# A minibinder against a Campylobacter Mop domain-containing protein

An isoleucine in a loop of the target, a Mop domain-containing protein from Campylobacter, stood out as a hydrophobic landmark in a largely polar site. The structures and binding outcomes described here came from computational prediction, and none was measured.

Target sequence: MIKAKISAIEQTGGVSVFEFSAENLSLKMLSLENLQNLKIGDEVRLGFKSSDVFVATSPLLNCSVSNEIKAQISDIQRGQITSSLHLNAGEFEFESIISTASLKRLNLAPGDQIYAYVKATSLYIA

Starting binder, 92 residues: GEEGGESEEERRERRRRRFEELMAYLAEVRQQLEAEENLENFKRIALEAYEKYWDNIDDLSPEQKQEARQEFNKIEALIVAKLHELQAREQQ

Predicted structure:
């Protein structure tokens, strides 16, 4: 969960795009729900599923994914098929679940700096 | 001050209940996979286990996530071993 403030709200035809600011992060959420009681300046808790987070060893250039989080791997729990990466971004902790084949292909290890990506449609307000 | 959200103790208790429910489910699904002999049913149950795990892991504490992952790793090992066996039977 990430504590953040709503910094912008744009609404079109029942679709809302929220922008959030946290200390070192700027995040975007697209929602099909009408969240009428939220306004700019409100504090919220943001979440996303670990299975919706992918990672890259270098920042992606010119991509359509709205949310990039620079993070460090603090721990890795390996499974035979999938693996969990434990990630730190400043004060925020979260996870990414990736295939173990990808873990090996990218040669990821605790201590590595990586870039985590989450689509705007994958964020939710808790 | 008053906030409209959960207290820290309410969050902790909800997290504990979700952890216990997930761990019970993982034990049950492992038993189901051990007993299942139909390839199509085995695949369906395995996919449901992934969905359930993915949907329920993120609200847990770091220690609870570690325990749940360890149990899920046992399910993954079972899937790898038994899926190959069931596939071989269907090719006879």
């Amino acid at each position: 969960m990430i504590k953040a403030k709503i910094s912008a709200i744009e609404q079109t035809g029942g679709v809302s795009v929220f922008e959030f600011s946290a200390e070192n992060l700027s995040l975007k959420m697209l929602s099909l729900e009408n969240l009428q009681n939220l306004k700019i300046g409100d504090e919220v808790r943001l979440g996303f599923k670990s299975s919706d987070v992918f990672v890259a060893t270098s920042p992606l250039l010119n991509c359509s994914v709205s949310n990039e989080i620079k993070a460090q791997i603090s721990d890795i729990q390996r499974g035979q098929i999938t693996s969990s990466l434990h990630l730190n971004a400043g004060e925020f902790e979260f996870e990414s679940i990736i295939s173990t084949a990808s873990l090996k292909r990218l040669n990821l290890a605790p201590g590595d700096q990586i870039y985590a990506y989450v689509k705007a449609t994958s964020l939710y307000i808790a | 001050g008053e906030e409209g959200g959960e207290s820290e103790e309410e969050r902790r208790e909800r997290r504990r209940r979700r952890f216990e429910e997930l761990m019970a489910y993982l034990a049950e699904v492992r038993q189901q996979l051990e007993a299942e002999e139909n390839l199509e049913n085995f695949k369906r149950i395995a996919l449901e286990a992934y969905e359930k795990y993915w949907d329920n892991i993120d609200d847990l504490s770091p220690e609870q996530k570690q325990e749940a992952r360890q149990e899920f790793n046992k399910i993954e090992a079972l899937i790898v071993a038994k899926l190959h066996e069931l596939q071989a039977r269907e090719q006879q």

That isoleucine, I81, lay in a stretch of the target running from Q77 to S84, which the binder's third helix met through Q66, R69, N73, E76 and V80. A second target patch, K49 to S51, faced W54 and D55 on the binder's second helix and D58 in the following loop. Each trial altered the best design so far, called the reference, and was compared with it.

## The third helix and the loop before it

Trial 1 made the substitution Q66M in the third helix, and predicted affinity stayed about level. Methionine, like glutamine, rested against target Q77 and hydrogen-bonded to it through the binder's backbone. That bond needed no particular side chain, which may explain the tie. The starting design remained the reference.

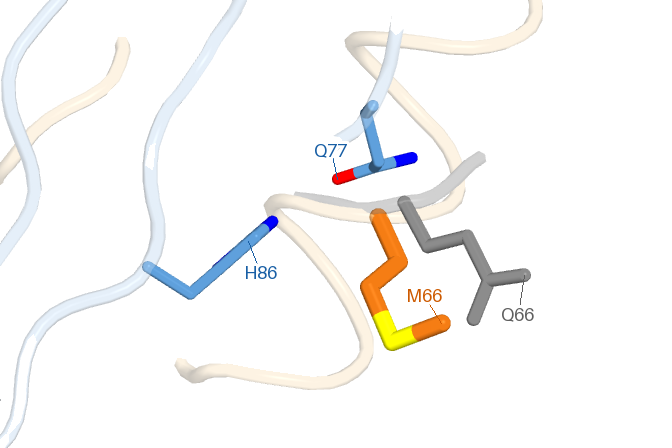
Q66M beside target Q77 and H86, with the old side chain in gray, the new one in orange and target residues in blue. Throughout, dashed lines are the polar contacts of just the one model drawn; a bond that most other predictions lack is treated as absent in the text.

Trial 2 combined D58G in the loop with A77V in the third helix, and predicted affinity decreased sharply. Binder D58 had lain against target K49 and S50, hydrogen-bonding to the serine's backbone and side chain, while binder A77 had only grazed target Q80. The variant could not be placed reliably on the target. Losing the aspartate's bonds was a plausible cause, but the two substitutions were not separated.

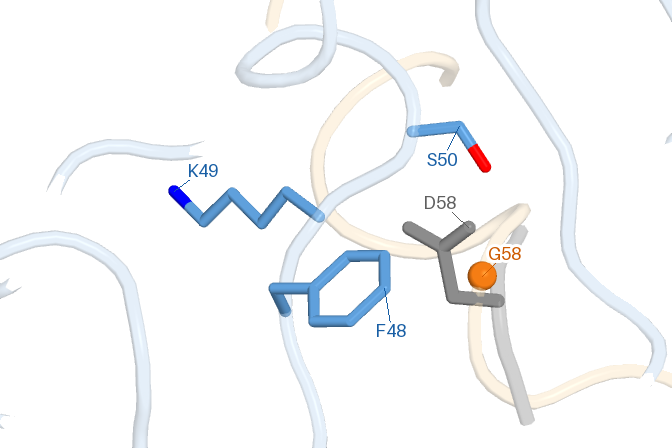
D58G near target F48, K49 and S50, with the variant laid onto the earlier design's pose.

With N73P in trial 3, predicted affinity decreased by a wide margin. Binder N73, midway along the third helix, had hydrogen-bonded to the backbone of target R78, and the proline variant had no dependable binding position. Proline probably did double damage, removing that bond and disturbing the helix, since it lacks a backbone NH.

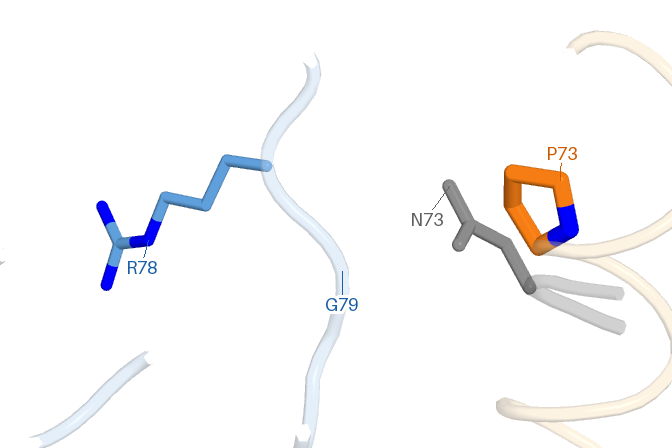
N73P shown with target R78 and G79.

Trial 4 introduced K65Y early in the third helix and brought a large decrease in predicted affinity. The lysine had made only glancing contact with target Q77 and E95, and the variant's placement was uncertain. Such light contacts explained little, although a positive, flexible side chain may have suited the acidic E95 better than a bulky ring.

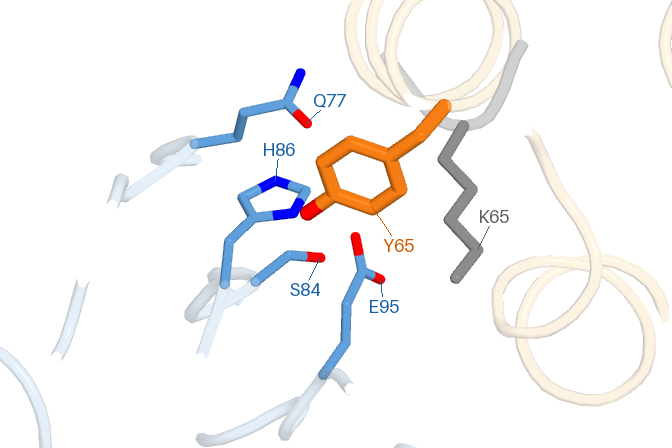
K65Y among target Q77, S84, H86 and E95, with the variant superimposed on the earlier design's pose.

D59E, in trial 5, left predicted affinity essentially unchanged. This loop aspartate had just brushed target M1, and the glutamate made no lasting contact. Lengthening a peripheral side chain while keeping its charge seemed to matter little, and the substitution was not kept.

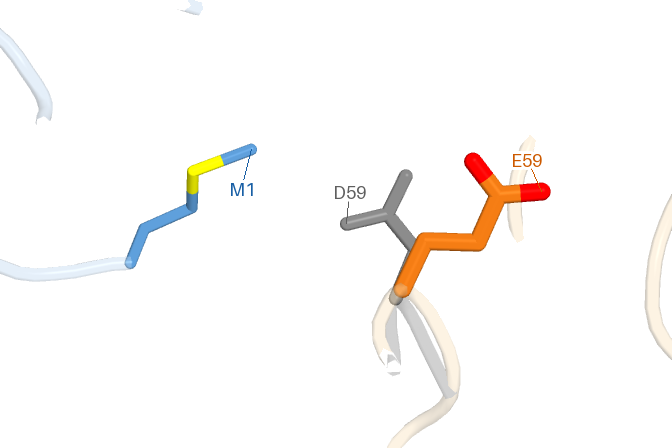
D59E shown with target M1.

Trial 6 tested Q66K, and predicted affinity increased. The lysine still leaned on target Q77, although the backbone hydrogen bond to that residue was gone, so the contacts did not explain the gain. Added positive charge might have complemented target D75 and E95, which would fit the tie with neutral methionine, but no salt bridge appeared. The Q66K design became the reference.

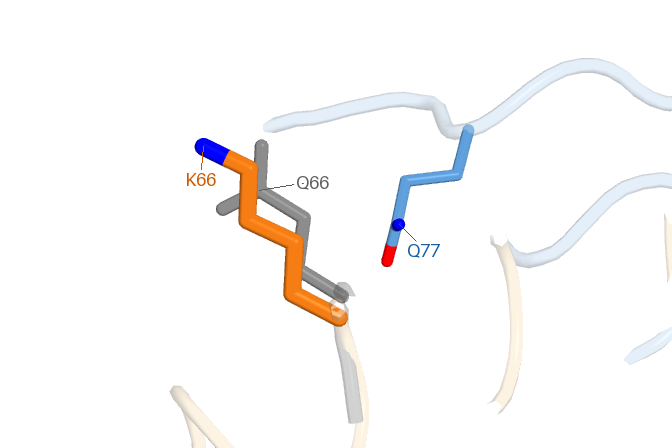
Q66K next to target Q77.

## The target's Q77 to S84 stretch

Trial 7 paired Y53F in the second helix with E76D in the third, and predicted affinity decreased greatly. Binder E76 had hydrogen-bonded to the backbone of target Q80, I81 and T82 and to the T82 side chain, whereas binder Y53 had only skimmed target S84 and I97. No trustworthy complex emerged. Aspartate, a carbon shorter, may have failed to reach that backbone, though the loss of the tyrosine hydroxyl could also have contributed.

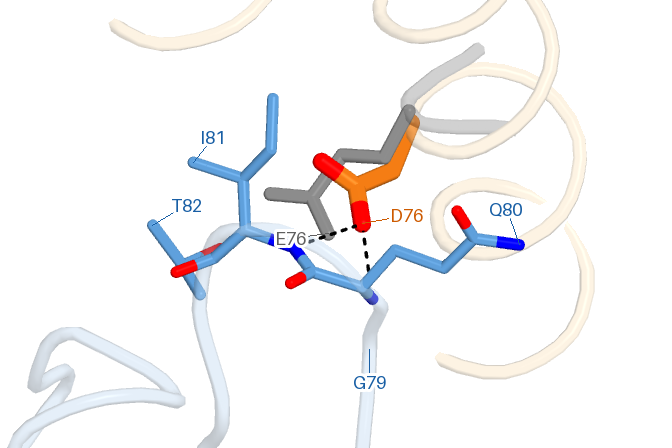
E76D with target G79, Q80, I81 and T82.

R69F, in the third helix, increased predicted affinity in trial 8. The arginine had contacted target Q77 and S83 and hydrogen-bonded to T82 and S84, while the phenylalanine lay along target Q77, R78 and G79. Nearby, binder N73 shifted its hydrogen bond from the backbone of target R78 to that of Q80. Binder K65 gained a salt bridge with target E95, and binder D58 came close to that same acid, a potential repulsion. Ring packing and the new salt bridge apparently outweighed these costs, and F69 joined K66 in the reference.

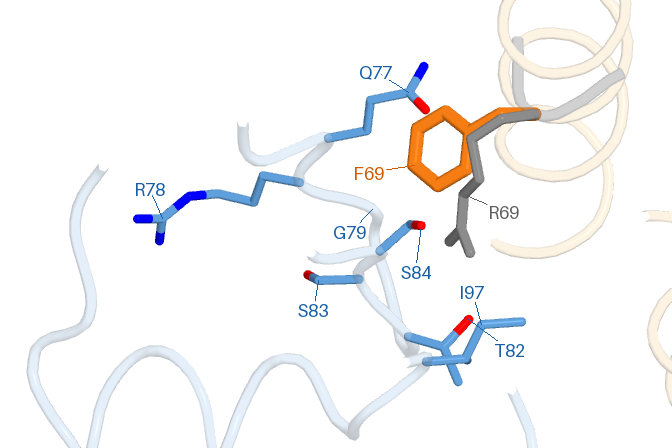
R69F amid target Q77, R78, G79, T82, S83, S84 and I97.

## The K49 patch and other contacts

In trial 9, D58Q produced a steep decrease in predicted affinity. The aspartate had sat against target K49 and hydrogen-bonded to S50, and with glutamine no reliable binding position was found. Any relief from repulsion by target E95 was evidently too small to compensate, perhaps because the longer, neutral side chain could not reproduce the fit at S50.

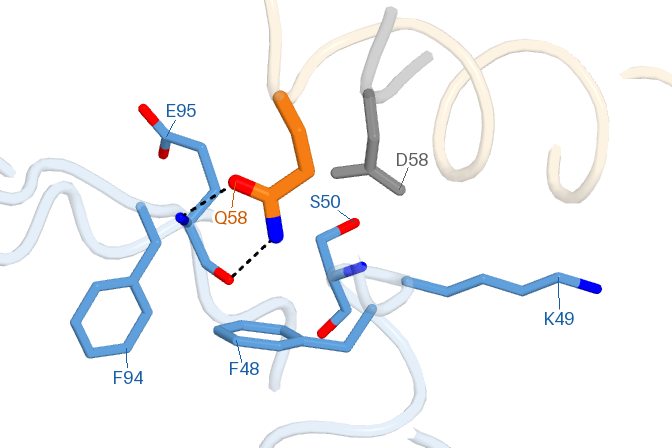
D58Q with target F48, K49, S50, F94 and E95.

Trial 10 made D55N and F69Y together, and predicted affinity decreased substantially. On the second helix, binder D55's salt bridge with target K49 became a hydrogen bond from asparagine. Binder Y69 still touched target Q77, but left R78 and G79 to contact and hydrogen-bond with S84. The lost charge pairing, the repositioned ring or both could have been responsible.

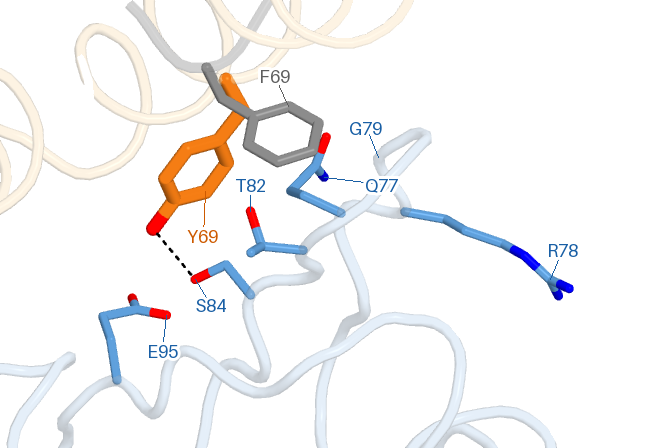
F69Y surrounded by target Q77, R78, G79, T82, S84 and E95.

Trial 11 reversed a charge near the binder's N-terminus with E3R, and predicted affinity held about steady. Neither side chain kept up any contact with the target, so this position appeared to lie outside the interface. The reference retained E3.

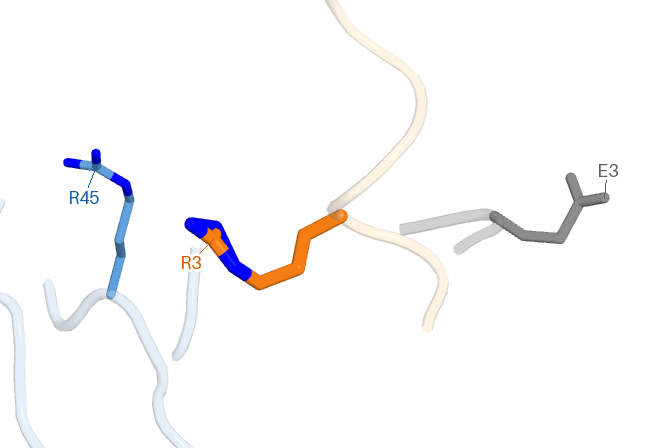
E3R and target R45, with the old binder laid onto the new pose.

W54E and D55Q, neighbors on the second helix, together decreased predicted affinity in trial 12. Glutamate touched target S51 as tryptophan had, but glutamine gave up the salt bridge to target K49 and found no stable partner. Binder F69 picked up contacts with target S83 and S84 without offsetting the loss. The missing salt bridge and the removal of a broad aromatic surface were both plausible causes.

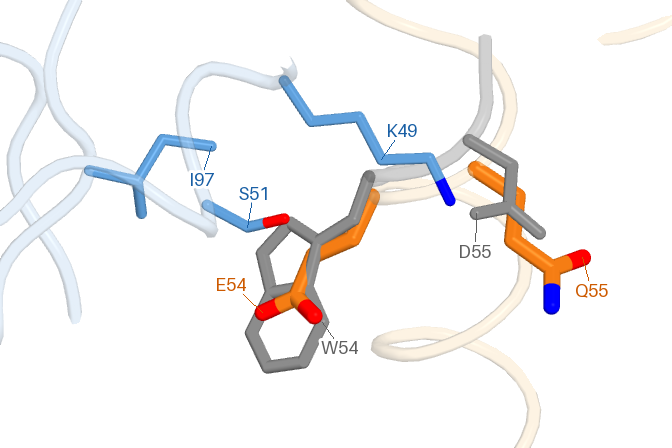
W54E and D55Q with target K49, S51 and I97.

Trial 13 tried D58S, and the decrease in predicted affinity was large. Where aspartate had engaged target K49 and S50, the serine variant gave no credible arrangement. Serine can form hydrogen bonds, but it is shorter and uncharged. Together with the glutamine result, this suggested that the position depended on aspartate's reach, its charge or both.

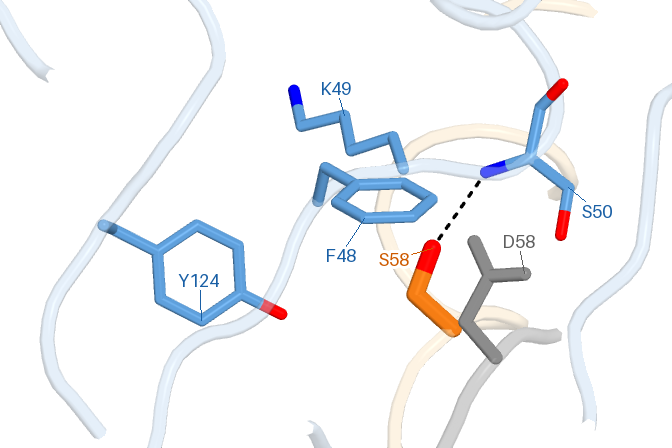
D58S with target F48, K49, S50 and Y124.

## The target's I81 loop

After E76V in trial 14, predicted affinity decreased sharply. The glutamate had nestled against target Q80, I81 and T82, bonding to their backbone and to the threonine hydroxyl, and the valine variant could not be positioned with confidence. A carboxylate is well suited to a run of backbone NH groups. Valine might seem a match for target I81, but it presumably left those polar groups without a partner.

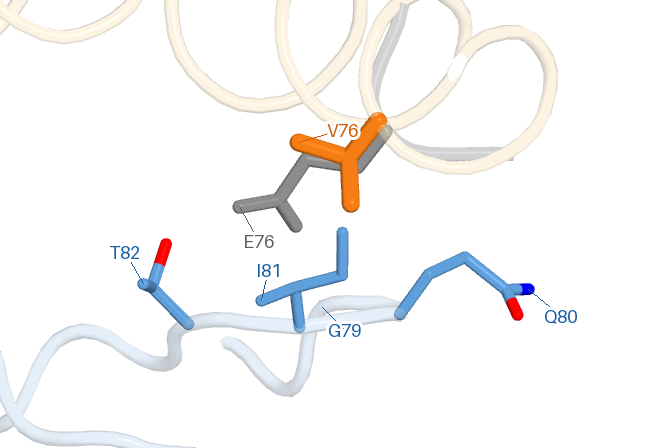
E76V beside target G79, Q80, I81 and T82, with the variant overlaid on the earlier design's pose.

Trial 15 joined I57M in the binder's loop with A77P in its third helix, and predicted affinity decreased heavily. Binder I57 had been in faint contact with target S50 and I97, and binder A77 had rested on target Q80. The variant's contacts were too uncertain to read. A proline next to binder E76 could have distorted the helix there, but the methionine's share was unknown.

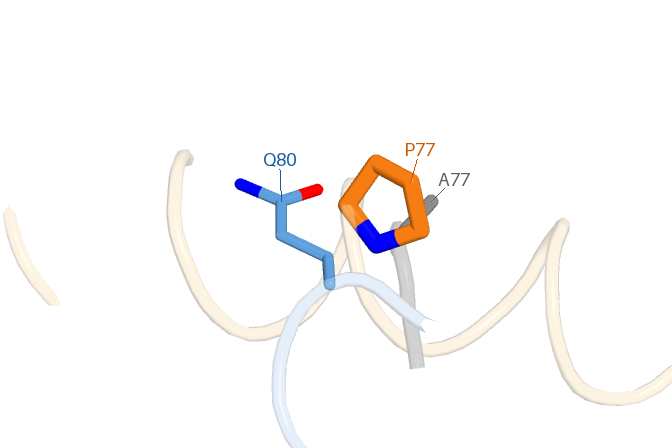
A77P shown with target Q80.

## The first helix, the loop and the edge of the site

R11K and D58N came together in trial 16, where predicted affinity showed a large decrease. Binder R11, in the first helix, had no persistent target contact in the reference, while D58 had held its bonds to target S50. The variant settled into no convincing position. Asparagine nearly matches aspartate in shape, so the result hinted that the charge mattered, although R11K was never tested alone.

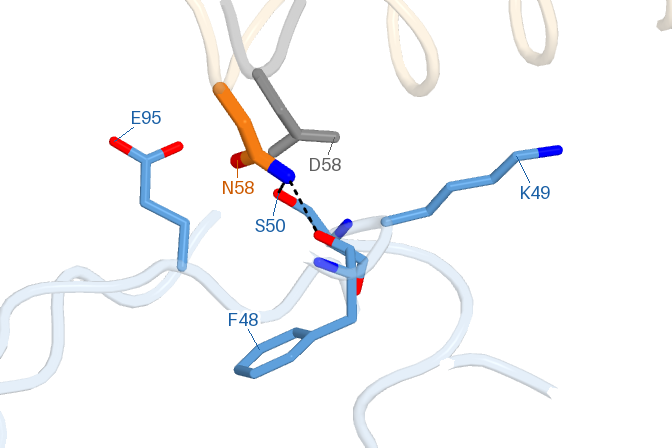
D58N with target F48, K49, S50 and E95.

Trial 17 made R11Q, with no appreciable change in predicted affinity. Binder R11 had been near the like-charged target R45 in the starting design, but in this comparison neither arginine nor glutamine engaged the target consistently. There may have been little repulsion to relieve, and R11 stayed.

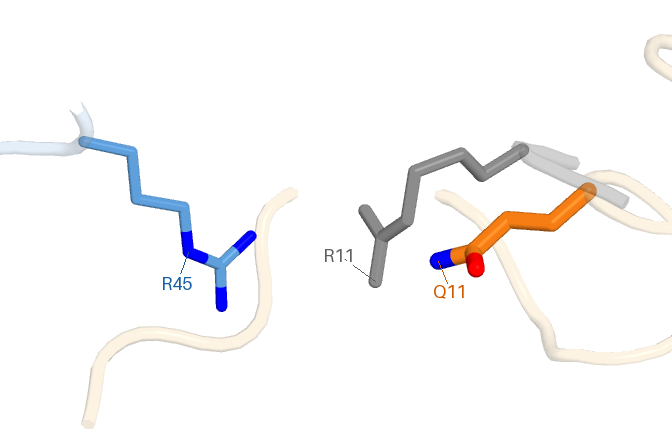
R11Q shown with target R45.

Trial 18 combined G1S at the N-terminus with P62Y near the start of the third helix, and predicted affinity increased. Neither old residue had held a target contact, nor did the new serine. The tyrosine, however, lay against target D75 and H86 and hydrogen-bonded to D75. Binder K66 renewed its contact with target Q77, and binder F69 spread onto target S83 and S84. The tyrosine's ring and hydroxyl offered a plausible explanation, but no variant isolated it, and both substitutions were kept.

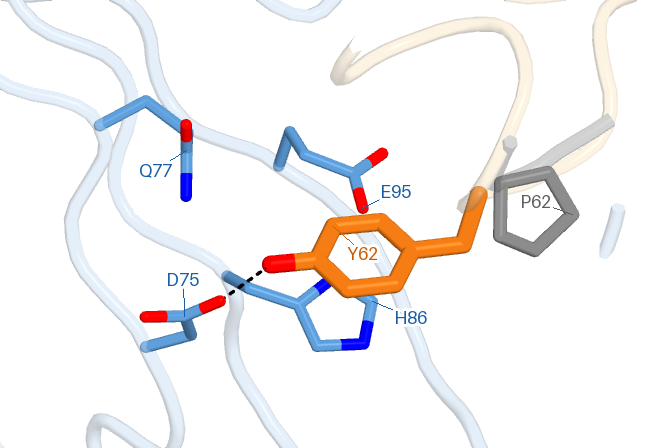
P62Y with target D75, Q77, H86 and E95.

## The interface as a whole

The best design came from trial 18 and carried G1S, P62Y, Q66K and R69F. Its predicted affinity was far higher than that of the starting design, and its interface was modelled with confidence.

Final binder: SEEGGESEEERRERRRRRFEELMAYLAEVRQQLEAEENLENFKRIALEAYEKYWDNIDDLSYEQKKEAFQEFNKIEALIVAKLHELQAREQQ

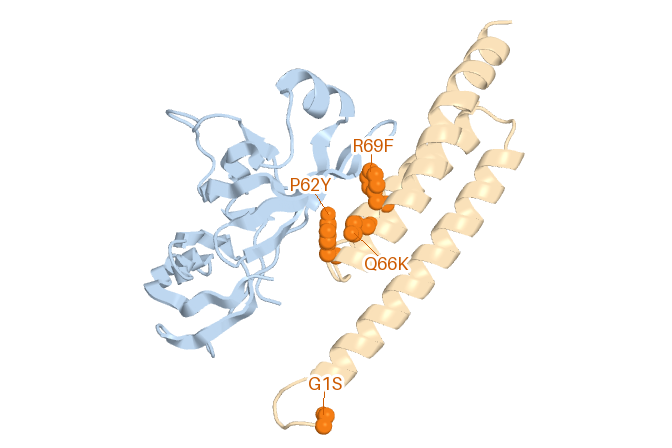
The final complex, with the target in pale blue, the binder in pale orange and side chains that differ from the start as orange spheres.

The predictions favored a binder anchored by acidic side chains that hydrogen-bonded to the target's backbone: aspartate at binder position 58 for target S50, and glutamate at 76 for target Q80, I81 and T82. Every variant that replaced either had much lower predicted affinity. Around the glutamate, binder N73 bonded to the backbone of target Q80, binder A77 rested on that residue, and the binder's hydrophobic I79 and V80 covered target I81, although those last two were never varied.

Between the anchors, the predictions preferred phenylalanine at binder position 69, lysine at 66 beside target Q77, and lysine at 65 opposite target E95. With less certainty, since these positions changed only in paired substitutions, they also favored binder Y62 against target D75 and H86, binder W54 on target S51, and binder D55 paired with target K49.

The predictions argued against proline in the middle of the third helix, tyrosine at binder position 65, and neutralizing binder D58, even though it sat near target E95. The substitutions tried alone at binder positions 3, 11 and 59 made little difference. Hydrogen bonds by themselves were an unreliable guide: those at the anchors appeared essential, yet at position 69 a ring that made none gave higher predicted affinity than the hydrogen-bonded arginine it replaced.